An arginine dominates the site studied here on glucose 1-dehydrogenase 2 from Alphaproteobacteria: it offers a binder both a positive charge and a long stalk to lean on.

Target sequence: MIGSSSKELTRRALITGAATGLGREIALTLARDGYDVGLADRDKPSLDKLMNHPDLENVNTIPVSIELLSEESINEGFSDVINGLGGLDVLVNNAAKPLIKQAIDVTWDEWDDVLNINLKGSFFLACLLADHCIQNNKPGSIVNISSTHGLTGISGRTIYGISKGGMNQMTRMLAIEWAQTGVRVNTVAPSTILTESRKEMLKDPEVRQRMLNRIPTGEFPEPSEVAAAVKYLASKEAKSVTGHILVVDGGLTAA

Starting binder: MKKKKLSPEAEALYDELIDLFNEDVDDADADIAEAIEEKKEDGKLTPEILESLVEIMKEILSN

Folding the sequences together gives this model.
Amino acid sequence: MIGSSSKELTRRALITGAATGLGREIALTLARDGYDVGLADRDKPSLDKLMNHPDLENVNTIPVSIELLSEESINEGFSDVINGLGGLDVLVNNAAKPLIKQAIDVTWDEWDDVLNINLKGSFFLACLLADHCIQNNKPGSIVNISSTHGLTGISGRTIYGISKGGMNQMTRMLAIEWAQTGVRVNTVAPSTILTESRKEMLKDPEVRQRMLNRIPTGEFPEPSEVAAAVKYLASKEAKSVTGHILVVDGGLTAA
Amino acid sequence: MKKKKLSPEAEALYDELIDLFNEDVDDADADIAEAIEEKKEDGKLTPEILESLVEIMKEILSN
Repeated sequence: MIGSSSKELTRRALITGAATGLGREIALTLARDGYDVGLADRDKPSLDKLMNHPDLENVNTIPVSIELLSEESINEGFSDVINGLGGLDVLVNNAAKPLIKQAIDVTWDEWDDVLNINLKGSFFLACLLADHCIQNNKPGSIVNISSTHGLTGISGRTIYGISKGGMNQMTRMLAIEWAQTGVRVNTVAPSTILTESRKEMLKDPEVRQRMLNRIPTGEFPEPSEVAAAVKYLASKEAKSVTGHILVVDGGLTAA
Repeated sequence: MKKKKLSPEAEALYDELIDLFNEDVDDADADIAEAIEEKKEDGKLTPEILESLVEIMKEILSN
């Protein structure tokens, strides 16, 4: 195969929430860097559309359905990715369910949904990756996509923020536990990332300006900047980086 | 200081907007909602502004 690296040099990543938005950009960024990619999402039409993207033409790509609320789906989807890619080296936990609601109005079931998707599902996928890497005596990298709302508070996002704060601590705990195994665990914590759909909403200059006034650089981070951070943390160049929360927020949380 | 009350029309539109956000939530939506809340506290949130935002969100969801 012309341009293909050897199997020992090919890296293989699973990205959750890969069909749209930030997850799509992360998947495409890794594919452009030569990763074979497992694309996990519930949104099959958007996954089918992504599968046709030209940046995926030169790498092995496996679409997979993973329902993070289901232990069985997590196990089966992970196994499908391992079989389809011949192994796995990188996990990007990007899938998340947000919720906008005042804390006193959050229902028991909404709590469970948000926490089980954002934190519990990500934890069990991380364990599956680590076990795979350890059993095969090879290094691995887990990159969790958190949020500045896991670091600082905002009204109306309490359960989401709790889940992302838990993800930040999960990163630290697992990084220490797996330090001697060669499995690294890190987080990228972005502030608000503009997708194409929400750029339309922010054409109202007053709403846009109120959001930007809080950001020292005066600009929202781009999805490609977050994807670049993920690529760095996944790479061998980050071999001494574990347990880290890399904030990409234009200085928002530094003030 | 006491927060300003919205008219019944404006309250209904605000509730509709939040419901639409929760149908297909984006990471930006909480920050957008906070910016809208600041405009409400300034007394500058009108039914016309809310109606515009609801229409934009409906178009996003129809894609």

That arginine is the target's Arg198. Its neighbors include hydrophobic Ile100 and Met201, polar Tyr160 and Thr195, and basic Arg157, Arg210 and Arg214. The binder is a three-helix miniprotein of 63 residues, so higher numbers always belong to the target, and lower ones to the binder unless stated otherwise.

Each step makes one or more swaps in the reference, the best design so far. Every structure, and every gain, loss or tie, is a computed estimate rather than a measurement.

## Step 1: Asp24, Asp27 and Glu38

The swaps are Asp24→Phe, Asp27→Pro and Glu38→Met. In the binder's first loop, Asp24 makes a backbone hydrogen bond to Arg198, and Asp27 hydrogen-bonds to Arg157 and Tyr160. Glu38, on helix 2, forms a salt bridge with Arg210.

The variant ranks lower and cannot be placed reliably on the target. Stripping acids from an arginine-rich interface is a plausible cause, though proline may also distort the loop.

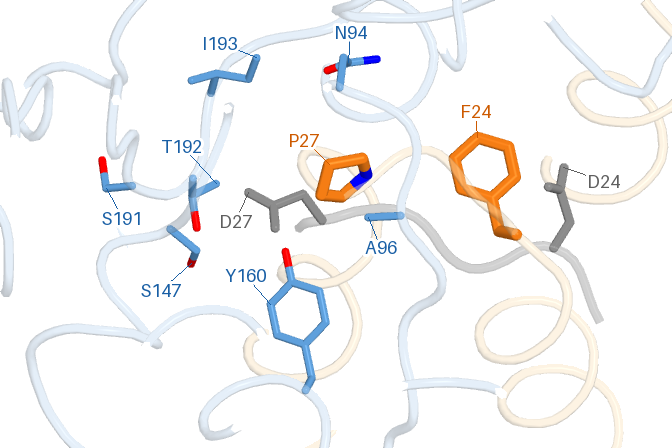
Asp27→Pro and Asp24→Phe near the target's Ser147, Tyr160 and Thr192, with old side chains gray, new ones orange and target residues blue. The close-ups each come from a single predicted structure, whose polar contacts are dashed; the text counts only contacts that most of the models share.

## Step 2: Ala35 and Ile49

Ala35→Trp enlarges a helix 2 residue resting against Arg210, and Ile49→Glu charges a helix 3 residue that grazes Asp204.

This design is less likely to bind, by the model, and its position is uncertain. Tryptophan may not fit, or glutamate may repel Asp204; the pair cannot be separated.

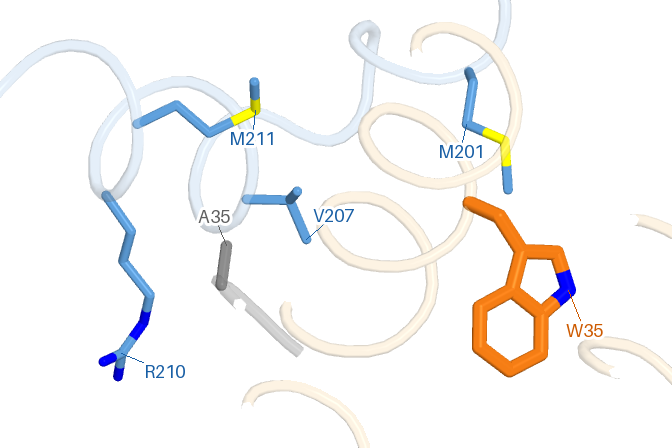
Ala35→Trp, laid onto the earlier pose, with the target's Val207, Arg210 and Met211.

## Step 3: Ile18, Phe21 and Met57

Ile18→Thr, Phe21→Tyr and Met57→Gln are made together. On helix 1, Ile18 brushes Ile100, and Phe21 lies against Ile100 and Met201. Met57, on helix 3, leans on Arg198.

The trio underperforms in silico, with no dependable pose. Each swap adds a polar group at a nonpolar contact, which could carry a cost in lost hydration.

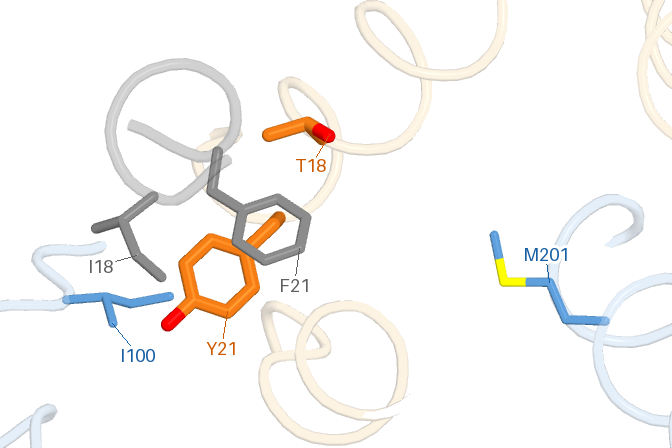
Phe21→Tyr and Ile18→Thr beside the target's Ile100 and Met201.

## Step 4: Asn22

Asn22→Phe replaces a helix 1 amide that hydrogen-bonds to the backbone of Ile100.

The swap is predicted to destabilize the complex, and no clear binding mode emerges. A phenyl ring cannot make that hydrogen bond, which probably helps hold helix 1 in place.

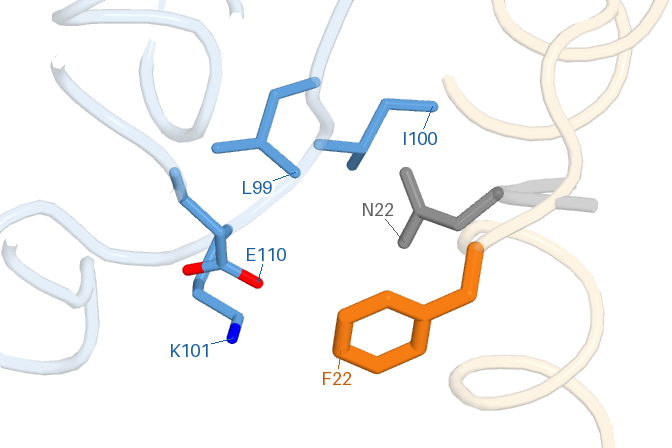
Asn22→Phe, laid onto the earlier pose, near the target's Leu99, Ile100 and Lys101.

## Step 5: Asp31 and Met57

Asp31→Tyr alters a helix 2 residue hydrogen-bonded to Thr192, while Met57→Glu alters the side chain leaning on Arg198.

The pair ranks worse, leaving the pose unresolved. An acid near an arginine looks attractive, but position 57 may need a nonpolar side chain. The bulky tyrosine could equally be responsible.

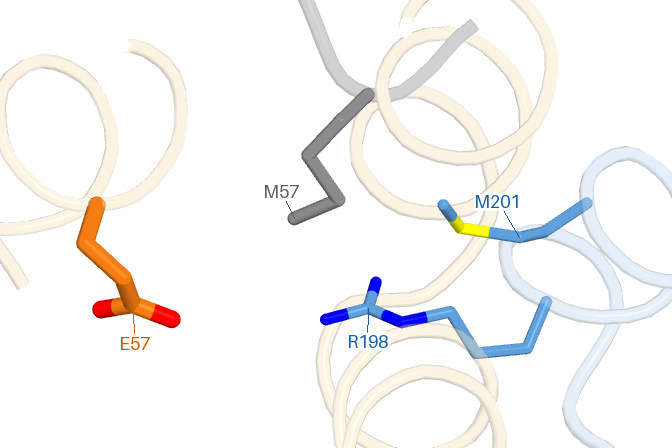
Met57→Glu, laid onto the earlier pose, beside the target's Arg198 and Met201.

## Step 6: Ile49

Ile49→Tyr puts a ring where isoleucine only just reaches Asp204.

The ranking is essentially unchanged, so the reference stays. Tyr49 settles against Asp204. Elsewhere, Asp26 gains a salt bridge with Arg198, Ala30 meets Ile100 and Ile32 meets Arg198, while Ala35 leaves Arg210. Added contacts need not improve a design.

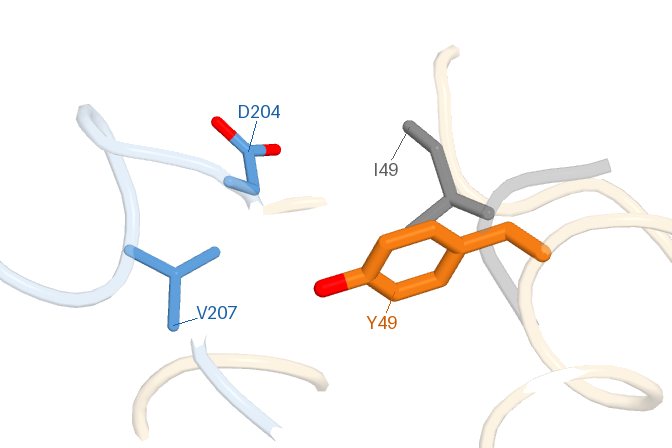
Ile49→Tyr near the target's Asp204 and Val207.

## Step 7: Phe21, Asp26 and Asp29

This step combines Phe21→Leu, Asp26→Asn and Asp29→Tyr. Phe21 touches Ile100 and Met201. Asp26, in the loop, hydrogen-bonds to Thr195 and lies along Arg198, with which Asp29 of helix 2 forms a salt bridge.

By the model, binding becomes less likely, and the arrangement is unclear. The lost negative charge around Arg198 may matter, as may the lost ring.

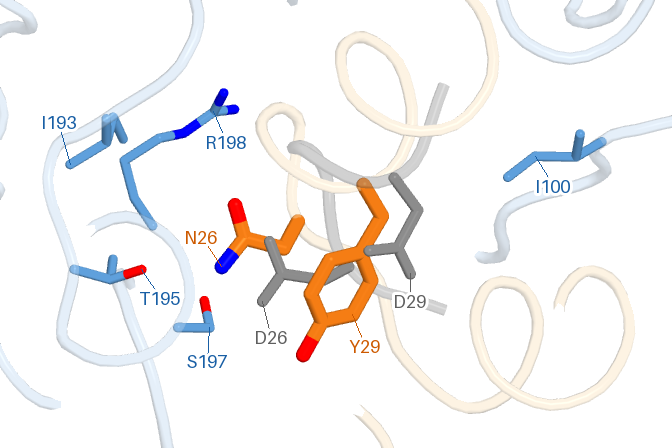
Asp26→Asn and Asp29→Tyr near the target's Thr195, Ser197 and Arg198.

## Step 8: Asn22 and Glu38

Asn22→Asp changes the hydrogen-bond partner of Ile100's backbone, and Glu38→Ala trims the salt-bridge partner of Arg210.

The result ranks lower, without a trustworthy pose. Aspartate keeps asparagine's shape but cannot donate a side-chain hydrogen bond, and alanine cannot pair with arginine. Either loss might suffice.

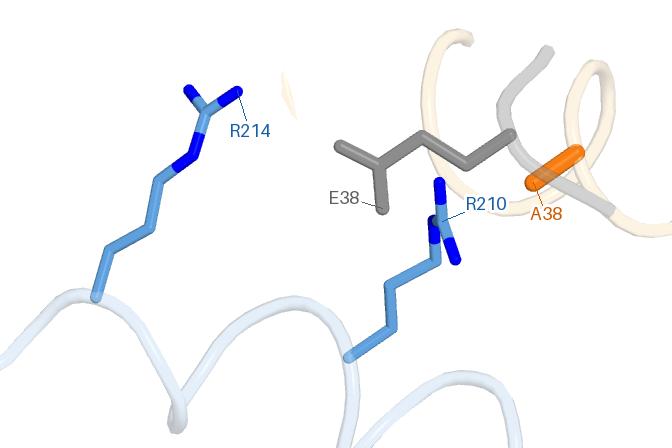
Glu38→Ala beside the target's Arg210 and Arg214.

## Step 9: Ala35

Ala35→Arg lengthens the small side chain that sits against Arg210.

In silico, the variant underperforms and finds no settled placement. Together with the tryptophan of step 2, this suggests that space is tight here, and charge repulsion may add to the cost.

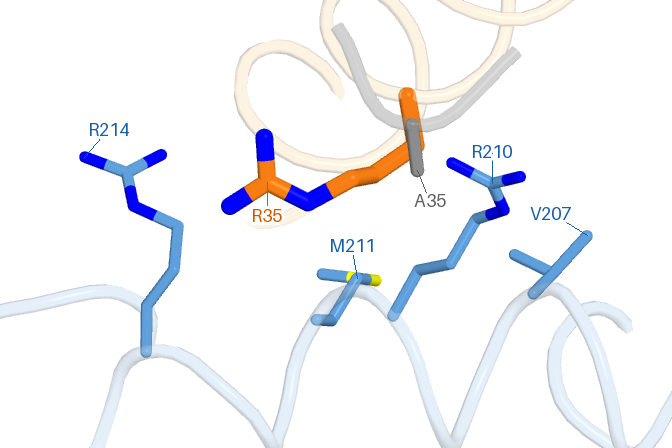
Ala35→Arg among the target's Val207, Arg210, Met211 and Arg214.

## Step 10: Asp29

Asp29→Gln substitutes a neutral amide for the acid paired with Arg198.

The design ranks worse, and the model cannot locate it with confidence. Glutamine can hydrogen-bond but cannot form a salt bridge, so the charge appears to matter, consistent with step 7.

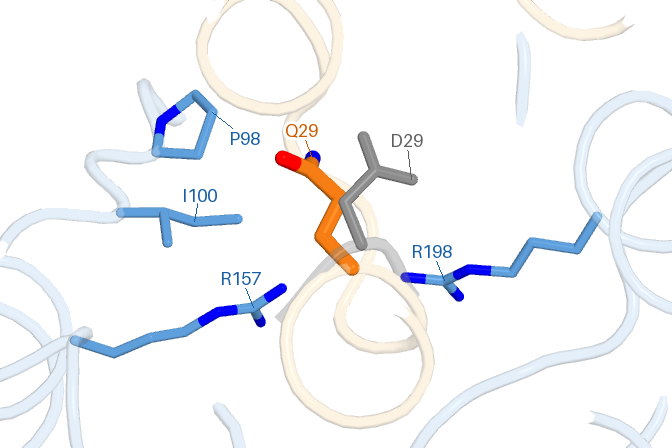
Asp29→Gln near the target's Ile100, Arg157 and Arg198.

## Step 11: Glu34

Glu34→Arg reverses the charge of a helix 2 residue that touches Ile154 and forms a salt bridge with Arg214.

The variant ranks higher and becomes the reference. Arg34 lies against both Ile154 and Arg214, despite the latter's like charge, and Lys44 comes near the similarly charged Arg210. Arginines can stack, but these contacts do not really explain the gain.

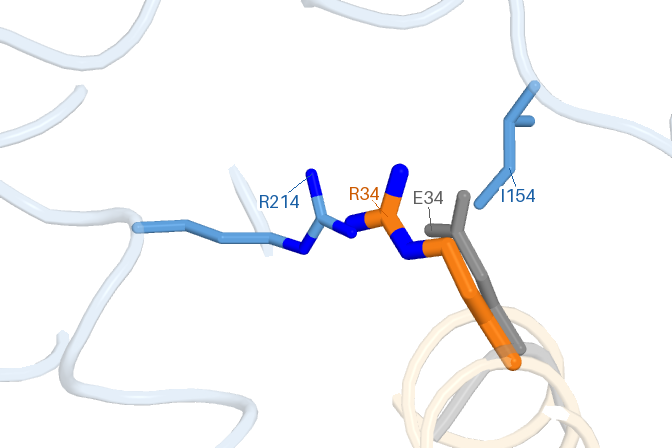
Glu34→Arg beside the target's Ile154 and Arg214.

## Step 12: Phe21

Phe21→Trp enlarges the ring that contacts Ile100 and Met201.

The complex is predicted to be destabilized, and its geometry is uncertain. Tyrosine and leucine also featured in lower-ranked designs, so phenylalanine's particular size and nonpolar shape may suit this spot. Only tryptophan has been tested alone.

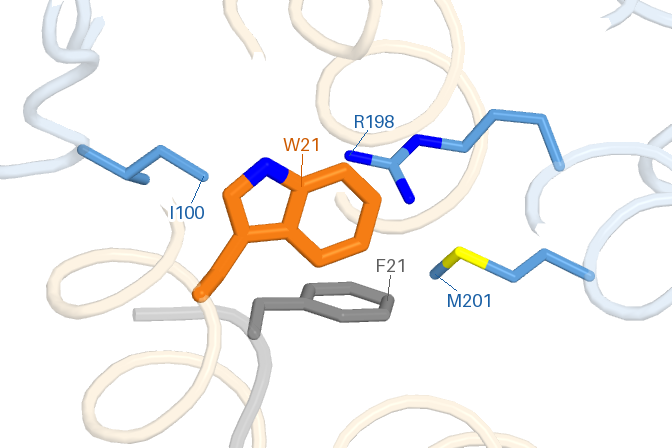
Phe21→Trp with the target's Ile100, Arg198 and Met201.

## Step 13: Ala28, Lys39 and Leu53

The swaps are Ala28→Asn, Lys39→Met and Leu53→Phe. In the reference, Ala28 and Lys39 of helix 2 touch Arg198 and Arg210 respectively, and Leu53 of helix 3 touches Met201.

This design outperforms the reference by a wide margin in silico and replaces it. The pose shifts. Asn28 hydrogen-bonds to Tyr160 and meets Ala96, Lys97 and Pro98. Met39 lies against Glu206 and Arg210, while Phe53 covers Met201, Asp204 and Val207.

Elsewhere, Ile18 meets Ile100 and Asp26 hydrogen-bonds to the target's Thr20, but Phe21 leaves Met201, Asp24 leaves Arg198 and Val25 leaves Pro98. The new polar anchor, reduced repulsion near Arg210 and broader nonpolar cover could all contribute.

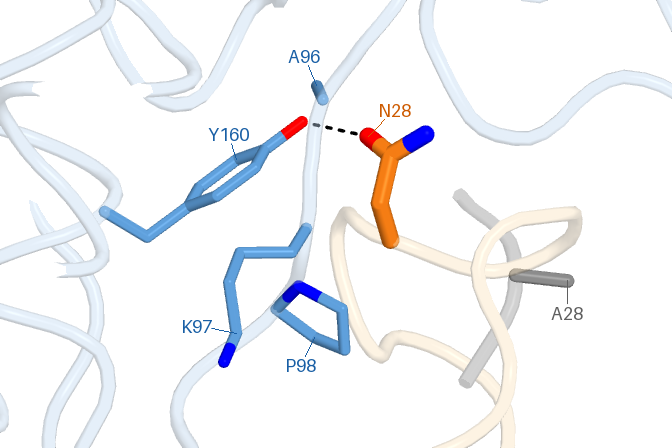
Ala28→Asn, with the old binder laid onto the new pose, near the target's Ala96, Lys97, Pro98 and Tyr160.

## Step 14: Asp27 and Ser52

Asp27→Glu extends a loop acid that now forms a salt bridge with Arg198. Ser52→Arg changes a helix 3 residue with no consistent target contact.

The variant is far more likely to bind, by the model, and is the new reference. Glu27 hydrogen-bonds to Ser147 and Tyr160 and pairs with Arg157, while Arg52 forms a salt bridge with Asp204. Phe21, Asp24 and Val25 recover the contacts lost in step 13; Asp26 leaves the target's Thr20 and Asn28 leaves Ala96. Both longer side chains seem to reach complementary partners, though their separate contributions are unknown.

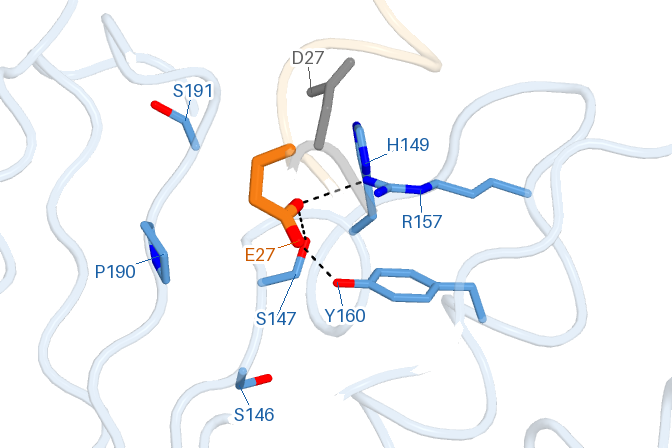
Asp27→Glu, with the old binder laid onto the new pose, near the target's Ser147, Arg157 and Tyr160.

## Step 15: Asn28, Met39 and Phe53

Next come Asn28→Tyr, Met39→Trp and Phe53→Val. Asn28 now hydrogen-bonds to Thr195 and the backbone of Ile193, and touches Thr192 and Leu202. Met39 contacts Glu206 and Arg210, and Phe53 contacts Met201, Asp204 and Val207.

The design ranks far worse, with no reliable placement. Tyrosine may disrupt the compact hydrogen-bond network, tryptophan may crowd its neighbors, and valine probably covers too little surface.

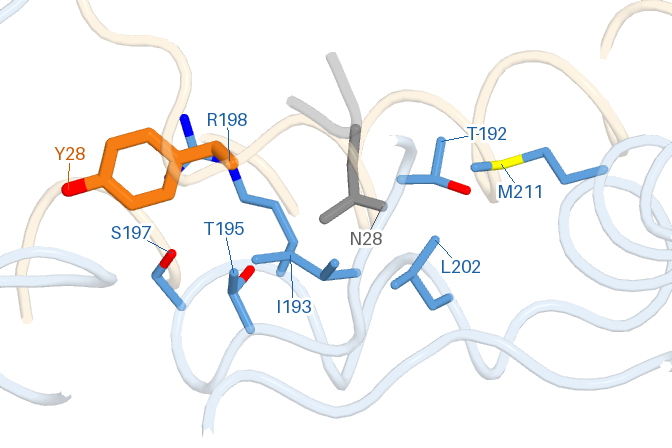
Asn28→Tyr, laid onto the earlier pose, near the target's Thr192, Ile193, Thr195 and Leu202.

## Step 16: Ile60

Ile60→Ala shortens a residue near the end of helix 3 that rests on Ser197.

The variant ranks much lower. Ala60 hardly reaches Ser197. Ile32, Ala33 and Met39 gain contacts with Arg198, Ile100 and Val207 respectively, but Asp24 loses its backbone bond to Arg198, and Val25 leaves Pro98 and Tyr160. Isoleucine's bulk may therefore help seat the binder, with effects reaching the loop.

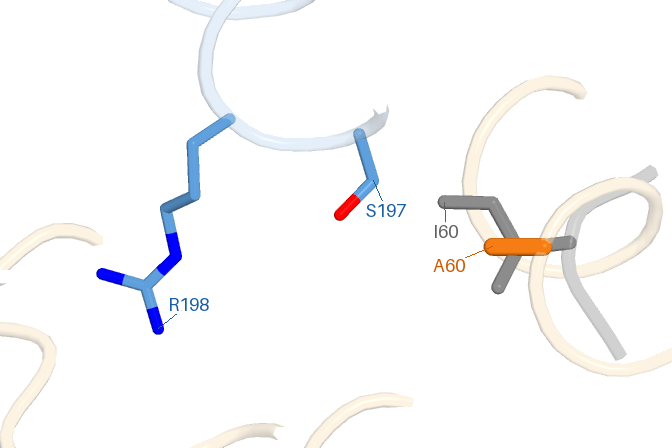
Ile60→Ala beside the target's Ser197 and Arg198.

## Step 17: Phe21, Asn22 and Glu38

The swaps are Phe21→Ala, Asn22→Tyr and Glu38→Tyr. Phe21 touches Ile100 and Met201, Asn22 contacts Leu99 and hydrogen-bonds to Ile100's backbone, and Glu38 pairs with Arg210 and Arg214.

The trio is predicted to destabilize the complex greatly, leaving no credible pose. It removes a nonpolar anchor, an amide and an acid at once, and any of these losses may contribute.

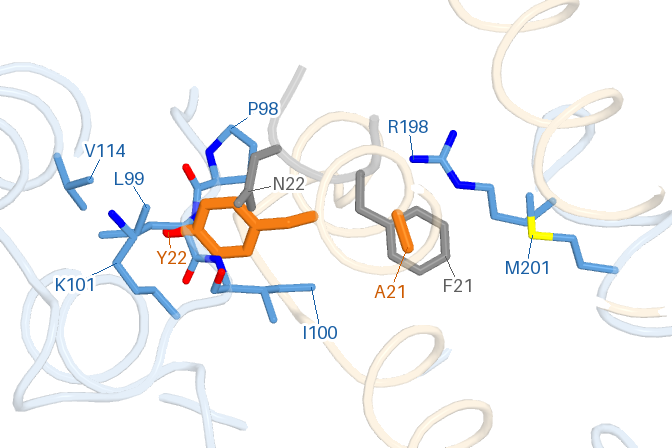
Asn22→Tyr and Phe21→Ala, laid onto the earlier pose, near the target's Leu99, Ile100 and Met201.

## What the predictions favor

The best design is that of step 14, carrying Asp27→Glu, Ala28→Asn, Glu34→Arg, Lys39→Met, Ser52→Arg and Leu53→Phe. It ranks far better than the start, and its interface is predicted with confidence.

Final binder: MKKKKLSPEAEALYDELIDLFNEDVDENDADIARAIEEMKEDGKLTPEILERFVEIMKEILSN

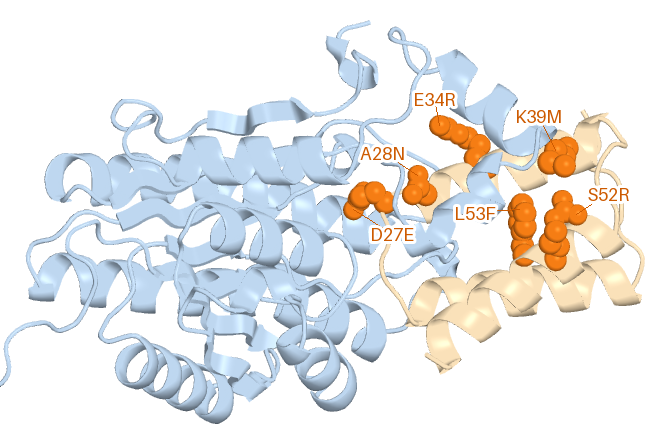
The final complex, with the target pale blue, the binder pale orange and side chains that differ from the start as orange spheres.

The predictions favor acids facing most of the target's arginines: Asp24, Asp26 and Asp29 around Arg198, Glu27 at Arg157, and Glu38 and Asp42 at Arg210. Arg34, beside Arg214, is the unexplained exception. The target's Asp204 takes a basic partner, Arg52. Small amides suit its exposed backbone, with Asn22 at Ile100 and Asn28 at Ile193.

Nonpolar side chains complete the interface: Phe21 against Ile100 and Met201, Phe53 over Met201 and Val207, Met39 along Arg210, Met57 along Arg198 and Ile60 on Ser197.

Single swaps argue against neutralizing Asp29, replacing Asn22 with a ring, enlarging Phe21 or Ala35, and shortening Ile60. The preferences at positions 27, 28, 38, 39, 52, 53 and 57 rest on combined swaps and are less certain.